Reading a nanobody interface on a thioredoxin-like fold

Start with Arg34 of the target. It sits on a strand whose exposed face is otherwise rich in acid: Glu31, Glu33 and Glu36 are its neighbors in sequence, so one positive charge stands among several negative ones. Val32, on the same strand, adds a greasy patch. Beside the strand lies a helix carrying Ala14, Pro15, Ala18, Glu19 and Ser22, and the site is edged by two loops, one running through Pro9 and Gly10, the other through Gly26, Asp27 and Arg28. The target is a thioredoxin-like fold domain-containing protein from Actinomycetes, and the binder is a nanobody, which meets it through three variable loops, called CDR1, CDR2 and CDR3.

Target sequence: MRITVLAVPGCPHAPVVAERLSQALGDRDAEVERIEVEDLEQATRLGMTGSPTVLMDGVDPFAVPGAPASLSCRLYRGPDGRIDGAPSLAELRRVLGDRVPWTTAPLG

Starting binder sequence: QVQLQESGGGLVQPGGSLRLSCAASGTAFRISGFGWYRQAPGKERELVASITSSGRTKYAESVEGRFTISRDNVKNTLYLQMNSLKPEDTAMYYCRDDFYQSWGQGTQVTVSS

Residues were numbered straight along each chain, so the binder's numbers will not match the usual antibody schemes. Nobody made or tested any of these binders in the laboratory; the structures are computed, and every statement about binding is a prediction.

In the starting model, the binder's Phe99 in CDR3 lay over the target's Val5, Ala18 and Val32, next to Glu33 and Arg34. Ile31 in CDR1 met Ala18, Ser22 and Val32. Around that greasy center were polar contacts from the binder's Arg30, Ser53, Arg56 and Gln101. Each round below changed the parent sequence, meaning the best design so far, and was judged against it.

The first round carried Arg30Ser, in CDR1. I'd call Arg30Ser a predicted loser for binding the target, by a plain margin. In the parent sequence, the binder's Arg30 side chain hydrogen-bonded to the backbone of the target's Gly26 and Arg28 and lay against Asp27. The model gave serine no dependable placement there. A likely reason is that serine is short and uncharged, so it could not replace arginine's reach or its charge near Asp27. The parent sequence was unchanged.

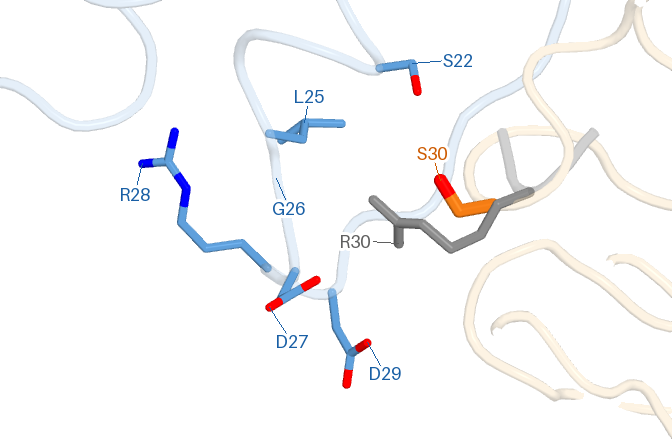
Close-up of Arg30Ser, with the old side chain in gray, the new one in orange and target residues including Gly26, Asp27 and Arg28 in blue. These views use one predicted model apiece and draw its polar contacts as dashes; the discussion ignores those that don't recur across predictions.

The second round carried Ser53Val, in CDR2. Ser53Val was predicted to make the binder hold the target much more loosely. The binder's Ser53 had used its side chain to hydrogen-bond to the backbone of the target's Val32, on the central strand. Valine's position could not be modelled with confidence. Its side chain cannot form a hydrogen bond, which probably accounts for part of the cost. The parent sequence stayed in place.

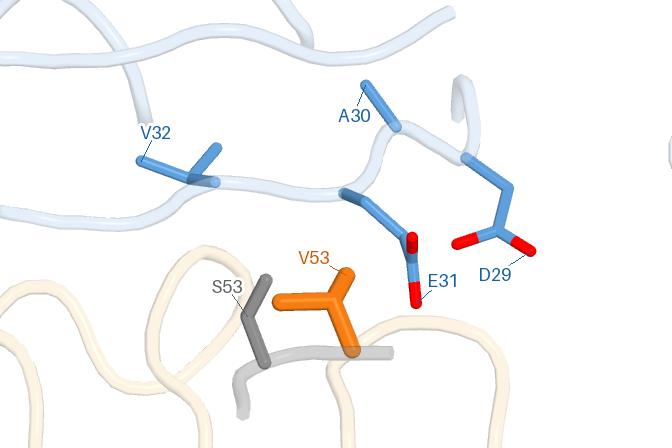
Close-up of Ser53Val, with target residues Ala30, Glu31 and Val32 drawn.

Next came Arg96Ser, near the start of CDR3. The predicted effect of Arg96Ser on binding, judged against the parent sequence, was neutral. Neither the binder's arginine nor the serine that replaced it made a lasting contact with the target. Elsewhere, the backbone of the binder's Asp98 gained a hydrogen bond to the target's Arg34, and the binder's Tyr100 came to rest against Glu19. Those gains brought no clear predicted benefit, and the contacts do not say why. The edit was not carried forward.

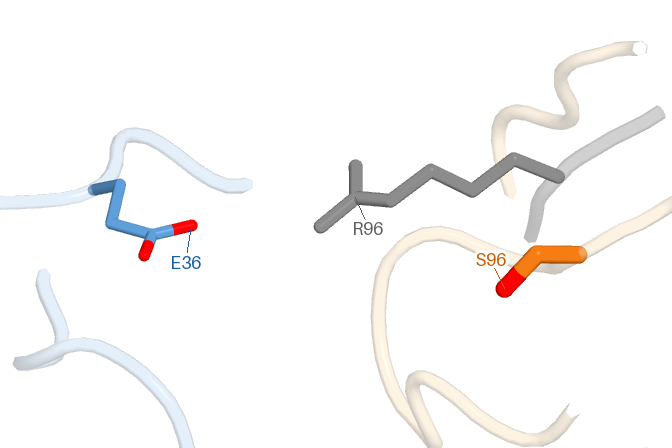
Close-up of Arg96Ser, with target residue Glu36 drawn.

The fourth round put a different residue at the same position: Arg96Leu. The binder bearing Arg96Leu was predicted to stick to the target worse than the parent sequence did. Leucine, like arginine, had no steady partner on the target. The differences appeared at a distance: the binder's Ser54 no longer rested against Glu31, and its Gln101 lost the hydrogen bond to Glu36. Any influence of position 96 therefore seems indirect, and the contacts do not show how it was passed on. The parent sequence remained as before.

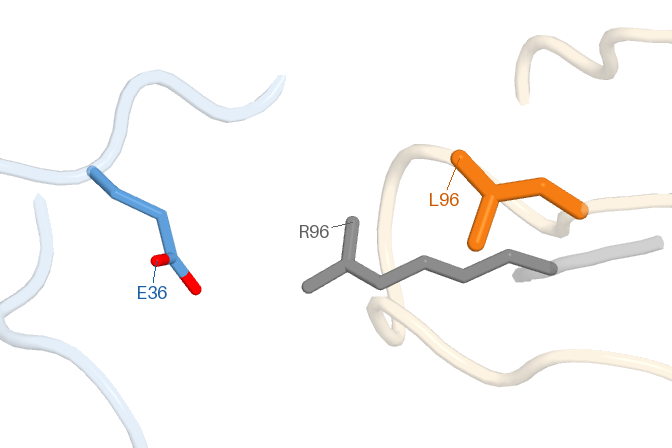
Close-up of Arg96Leu, with target residue Glu36 drawn.

The fifth round carried Phe99Ile, in the middle of CDR3. Looking at Phe99Ile, the predicted binding verdict was unfavorable. Isoleucine still touched the target's Ala18 and Val32, and the binder's backbone at 99 kept its hydrogen bond to Arg34, but the side-chain contacts with Val5, Glu33 and Arg34 were gone. Isoleucine is greasy but smaller than phenylalanine and lacks its flat ring, so it plausibly covered less of the site. Farther off, Ser53 lost its bond to Val32, Arg30 lost one of its two backbone bonds, and Ser54 left Glu31, while Gln101 gained contact with Glu36. The edit was dropped.

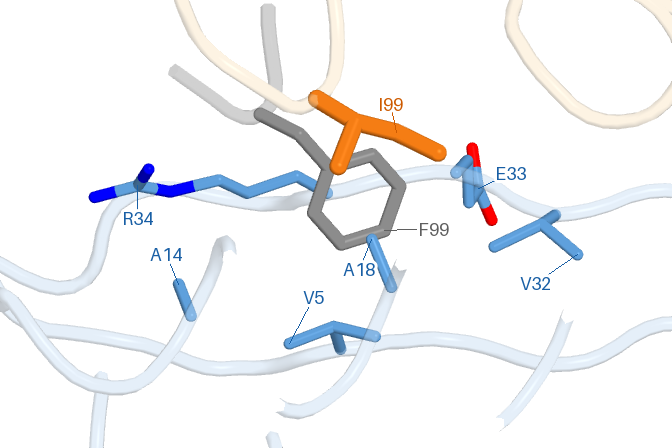
Close-up of Phe99Ile, with target residues Val5, Ala14, Ala18, Val32, Glu33 and Arg34 drawn.

The sixth round carried Phe99Thr. I'd call Phe99Thr a predicted loser for binding the target, and a heavy one. The parent's phenylalanine had covered Val5, Ala18 and Val32 on the target; threonine could not be placed reliably at all. Threonine is small and partly polar, a poor match for a greasy patch that had held a large aromatic ring, and that mismatch is the likely reason. The parent sequence carried on.

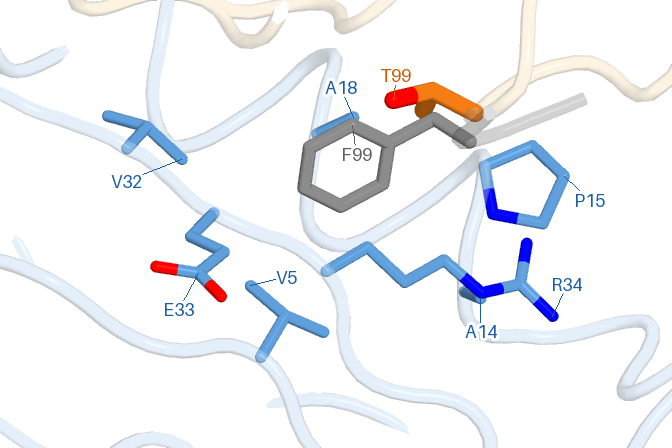
Close-up of Phe99Thr, with target residues including Val5, Ala18, Val32 and Arg34 drawn.

The seventh round made three edits together, one in each variable loop: Arg30Tyr + Thr52Tyr + Asp98Trp. The trio was predicted to bind the target far more loosely than the parent sequence. Before the change, the binder's Arg30 bonded to the backbone of Gly26 and Arg28, while Thr52 and Asp98 only grazed Glu31 and Arg34. None of the three new aromatic side chains received a trustworthy position. Three bulky rings arriving at once may have been hard to accommodate, but this round cannot say which one did the damage. All three were left behind.

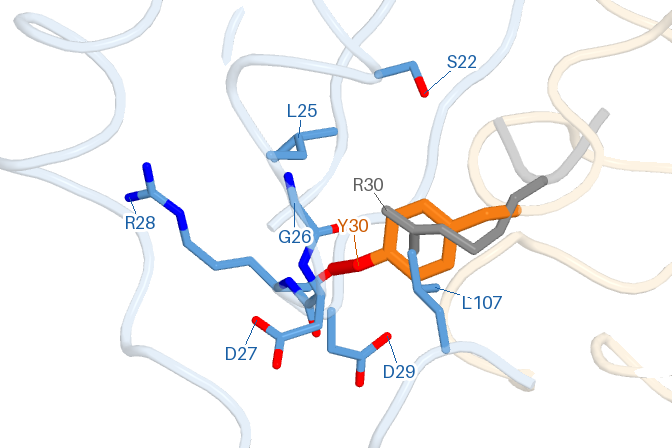
Close-up of Arg30Tyr, one of the three edits, with target residues including Gly26, Asp27 and Arg28 drawn.

The eighth round carried Phe99Arg. The predicted effect of Phe99Arg on binding, judged against the parent sequence, was a large reduction. Arginine took the place of the ring that had covered Val5, Ala18 and Val32, and the model found no settled arrangement for it. The target's own Arg34 lies beside this spot, so a second positive charge was probably unwelcome, as was putting a charge over a greasy patch. The parent sequence was kept.

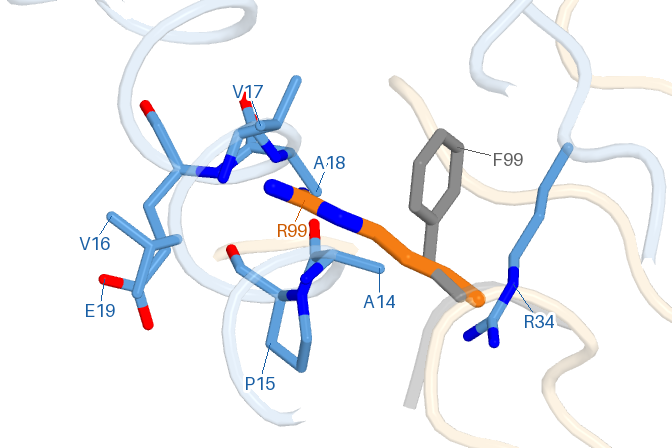
Close-up of Phe99Arg, the variant laid onto the earlier design's pose, with target residues including Pro15, Ala18 and Arg34 drawn.

The ninth round carried Gln101His, toward the end of CDR3. The binder bearing Gln101His was predicted to stick to the target worse than the parent sequence did. The binder's Gln101 had hydrogen-bonded to the target's Arg34 and Glu36 and rested against Arg34. Histidine came back without a clear placement, so its own contacts cannot be read, and the evidence does not settle why it fared worse. The edit was not adopted.

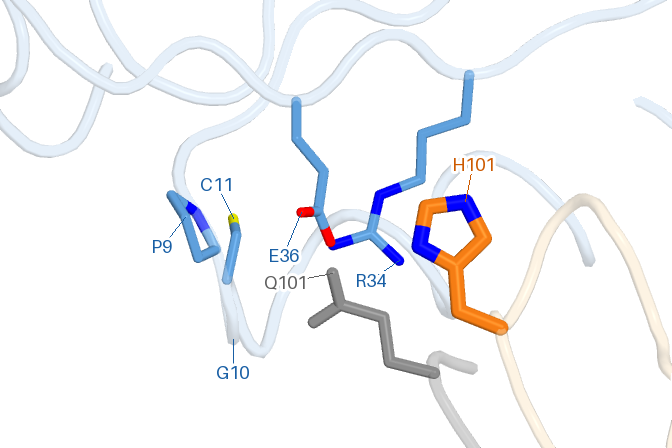
Close-up of Gln101His, with target residues Pro9, Gly10, Cys11, Arg34 and Glu36 drawn.

The tenth round carried Ser53His. Looking at Ser53His, the predicted binding verdict was unfavorable, by a plain rather than a large margin. Serine's side-chain bond to the backbone of the target's Val32 was again the contact at stake, and histidine's position was uncertain. Histidine can form hydrogen bonds, so polarity alone did not rescue the position; its much greater bulk is a plausible obstacle. The parent sequence held.

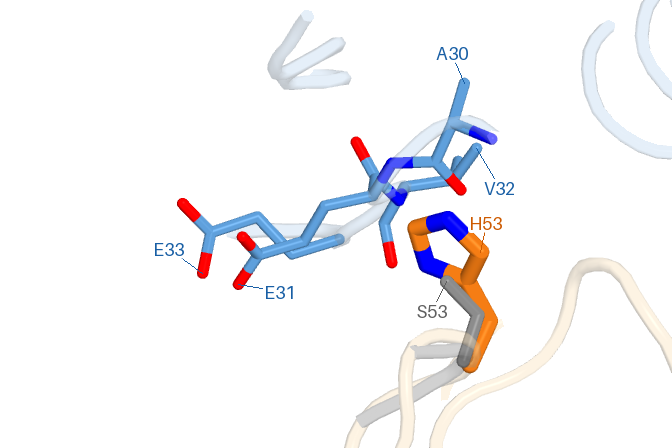
Close-up of Ser53His, the variant laid onto the earlier design's pose, with target residues Ala30, Glu31, Val32 and Glu33 drawn.

The eleventh round carried Gln101Val. I'd call Gln101Val neutral for binding the target, as far as the prediction goes. Valine only brushed the target's Arg34 and Glu36, where glutamine had hydrogen-bonded to both. In CDR2, the binder's Thr52 gained a hydrogen bond to Glu31 while Ser54 moved off it. Perhaps glutamine's two bonds had been worth little on balance, though the contacts cannot prove that. The parent sequence was not replaced.

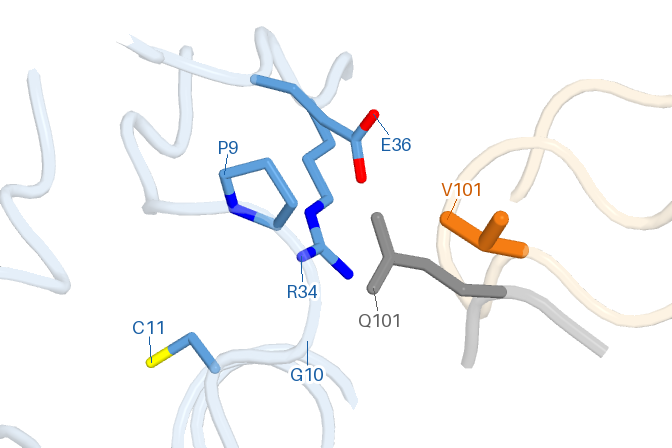
Close-up of Gln101Val, with target residues Pro9, Gly10, Cys11, Arg34 and Glu36 drawn.

The twelfth round carried Gln101Glu. Gln101Glu was predicted to make the binder hold the target more tightly than the parent sequence. The new glutamate formed a salt bridge with the target's Arg34, hydrogen-bonded through its side chain to the backbone of Gly10, and rested against Pro9. It also sat near Glu36, a like charge. The likely reason for the gain is that attraction to Arg34 outweighed that repulsion. Nearby, the backbone bond to Arg34 passed from the binder's Phe99 to its Asp98. This design became the parent sequence.

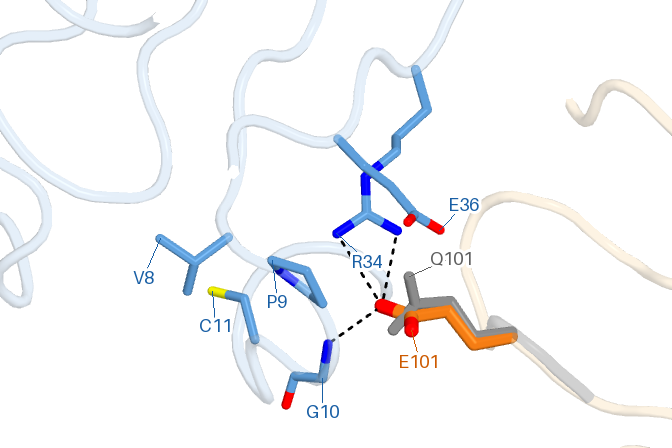
Close-up of Gln101Glu, with target residues including Pro9, Gly10, Arg34 and Glu36 drawn.

The thirteenth round combined Ala28Leu + Thr52Tyr + Glu101Leu. The predicted effect of this trio on binding, judged against the parent sequence, was a large reduction. Before it, the binder's Ala28 touched the target's Ala18, Thr52 hydrogen-bonded to Glu31, and Glu101 held Arg34. None of the replacements could be placed with confidence. Leucine has no charge to offer Arg34, which may have contributed, but the three edits cannot be separated. The parent sequence kept its glutamate.

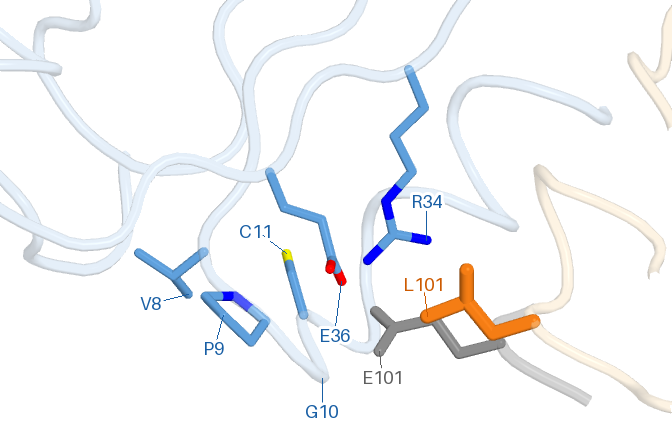
Close-up of Glu101Leu, one of the three edits, with target residues including Pro9, Gly10, Arg34 and Glu36 drawn.

The fourteenth round combined Arg30Lys + Ser53Arg + Phe99Leu. The binder bearing these edits was predicted to stick to the target far worse than the parent sequence did. The parent had used Arg30 on the backbone of Gly26 and Arg28, Ser53 on the backbone of Val32, and Phe99 over Val5, Ala14, Ala18 and Val32. The modelled positions of all three newcomers were unreliable. Bulk at 53 and a lost ring at 99 are both plausible causes, but blame cannot be divided. None of the edits was kept.

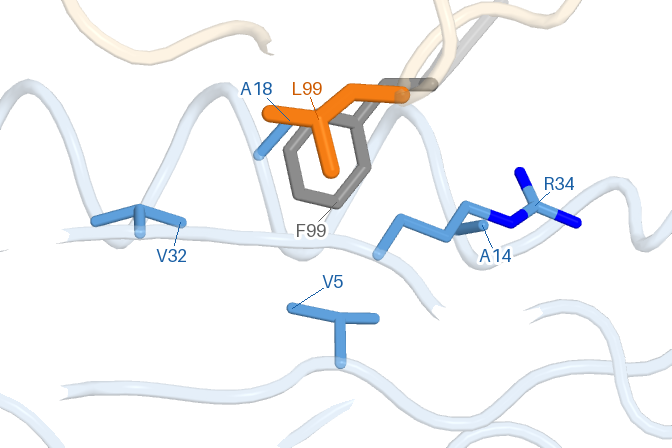
Close-up of Phe99Leu, one of the three edits, with target residues Val5, Ala14, Ala18, Val32 and Arg34 drawn.

The fifteenth round combined Arg30Lys + Ile31Val + Ser54Trp. Looking at this trio, the predicted binding verdict was favorable. Lys30 kept the side-chain bonds to the backbone of the target's Gly26 and Arg28, and Val31 touched the same Ala18, Ser22 and Val32 as isoleucine had. The visible change was at 54: serine had contacted only Glu31, hydrogen bonds included, whereas tryptophan spread over Glu31, Val32 and Glu33. Its large aromatic surface may have helped, but this round alone cannot assign the credit. All three edits entered the parent sequence.

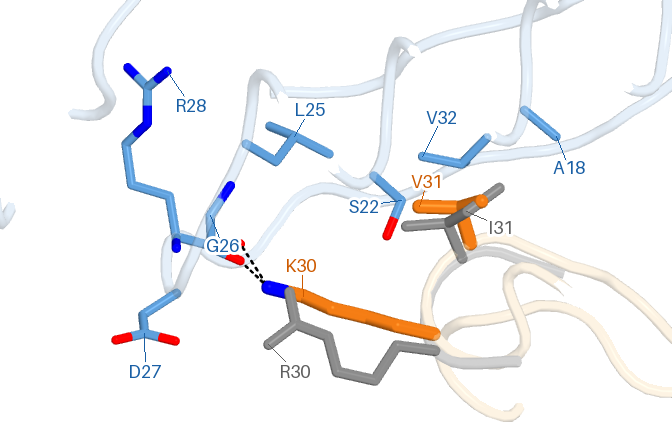
Close-up of Arg30Lys and Ile31Val, with target residues including Ala18, Ser22, Gly26, Arg28 and Val32 drawn.

The sixteenth round carried Thr27Lys, in CDR1. I'd call Thr27Lys a predicted winner for binding the target. The binder's Thr27 had no steady contact with the target. Lysine lay against Glu19 on the helix, and the binder's backbone at 27 hydrogen-bonded to Ser22. A positive side chain suits a negative neighbor, which is the probable source of the gain. The edit joined the parent sequence.

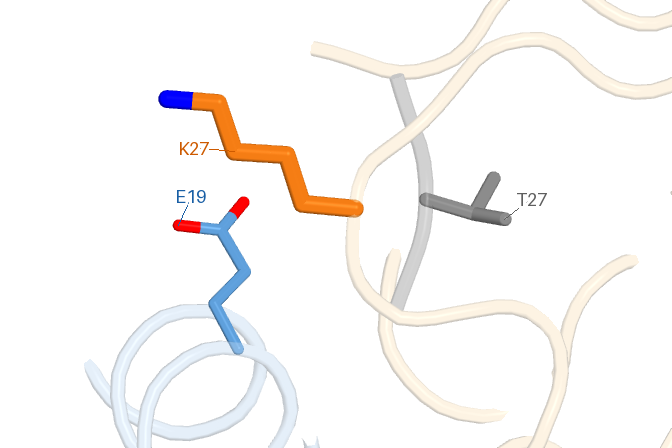
Close-up of Thr27Lys, the old binder laid onto the new pose, with target residue Glu19 drawn.

The seventeenth round carried Val31Ile. Val31Ile was predicted to make the binder hold the target more loosely. Both side chains touched the target's Ala18, Ser22 and Val32, so the contacts do not explain the difference. Isoleucine is slightly larger, and a tight fit could be the reason, but that is only a guess. The parent sequence kept valine.

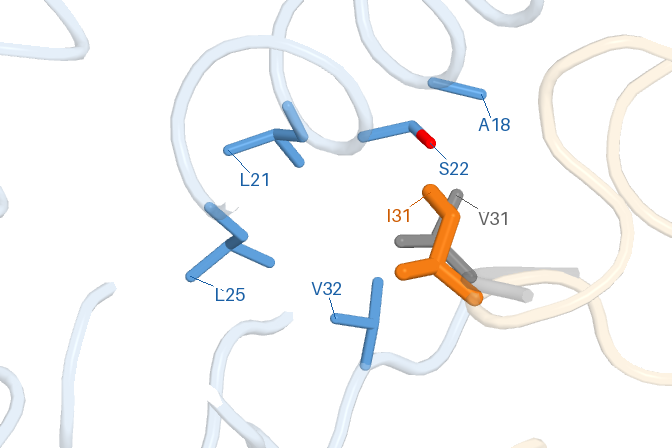
Close-up of Val31Ile, with target residues Ala18, Leu21, Ser22, Leu25 and Val32 drawn.

The best design overall was therefore the one reached with Thr27Lys, carrying Thr27Lys + Arg30Lys + Ile31Val + Ser54Trp + Gln101Glu relative to the start. It was predicted to bind far better than the starting binder, and its interface was modelled with confidence.

Best binder sequence: QVQLQESGGGLVQPGGSLRLSCAASGKAFKVSGFGWYRQAPGKERELVASITSWGRTKYAESVEGRFTISRDNVKNTLYLQMNSLKPEDTAMYYCRDDFYESWGQGTQVTVSS

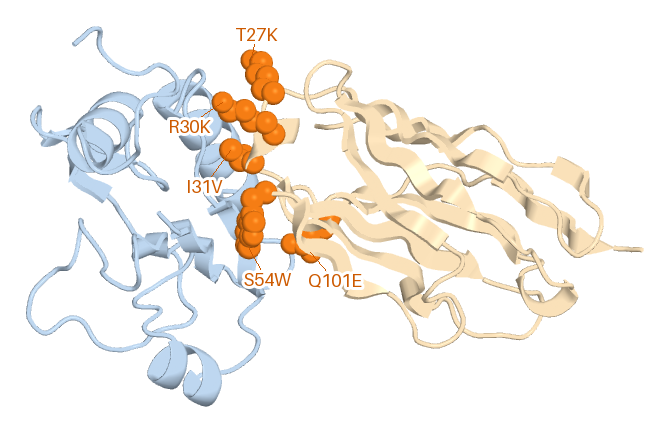
The whole final complex, with the target in pale blue, the binder in pale orange and the side chains that differ from the start shown as orange spheres.

What does this target want from a binder? At 99, the predictions favor phenylalanine over the greasy patch of Val5, Ala14, Ala18 and Val32; isoleucine cost something, and threonine and arginine cost a great deal. At 53, they favor a small polar serine reaching the backbone of Val32, and warn against valine and histidine. At 101, they favor a negative charge facing Arg34; glutamine and valine ranked about level below it, and histidine lower.

At 30, a long positive side chain suits the loop at Gly26 and Arg28. Serine did worse, while lysine kept the contacts in the successful trio, though its own effect was never isolated. At 31, valine was preferred to isoleucine, and at 27, lysine beside Glu19 was favored. Tryptophan at 54 looks promising across Glu31, Val32 and Glu33, but it was only seen in company. Position 96 makes no direct contact, yet leucine there was disfavored.

Avoid, then, shrinking or charging the residue at 99, and adding bulk at 53. Be cautious about several large replacements at once: the tyrosines at 30 and 52, the tryptophan at 98 and the leucine at 28 appeared only in groups that fared badly, so their separate effects remain unknown.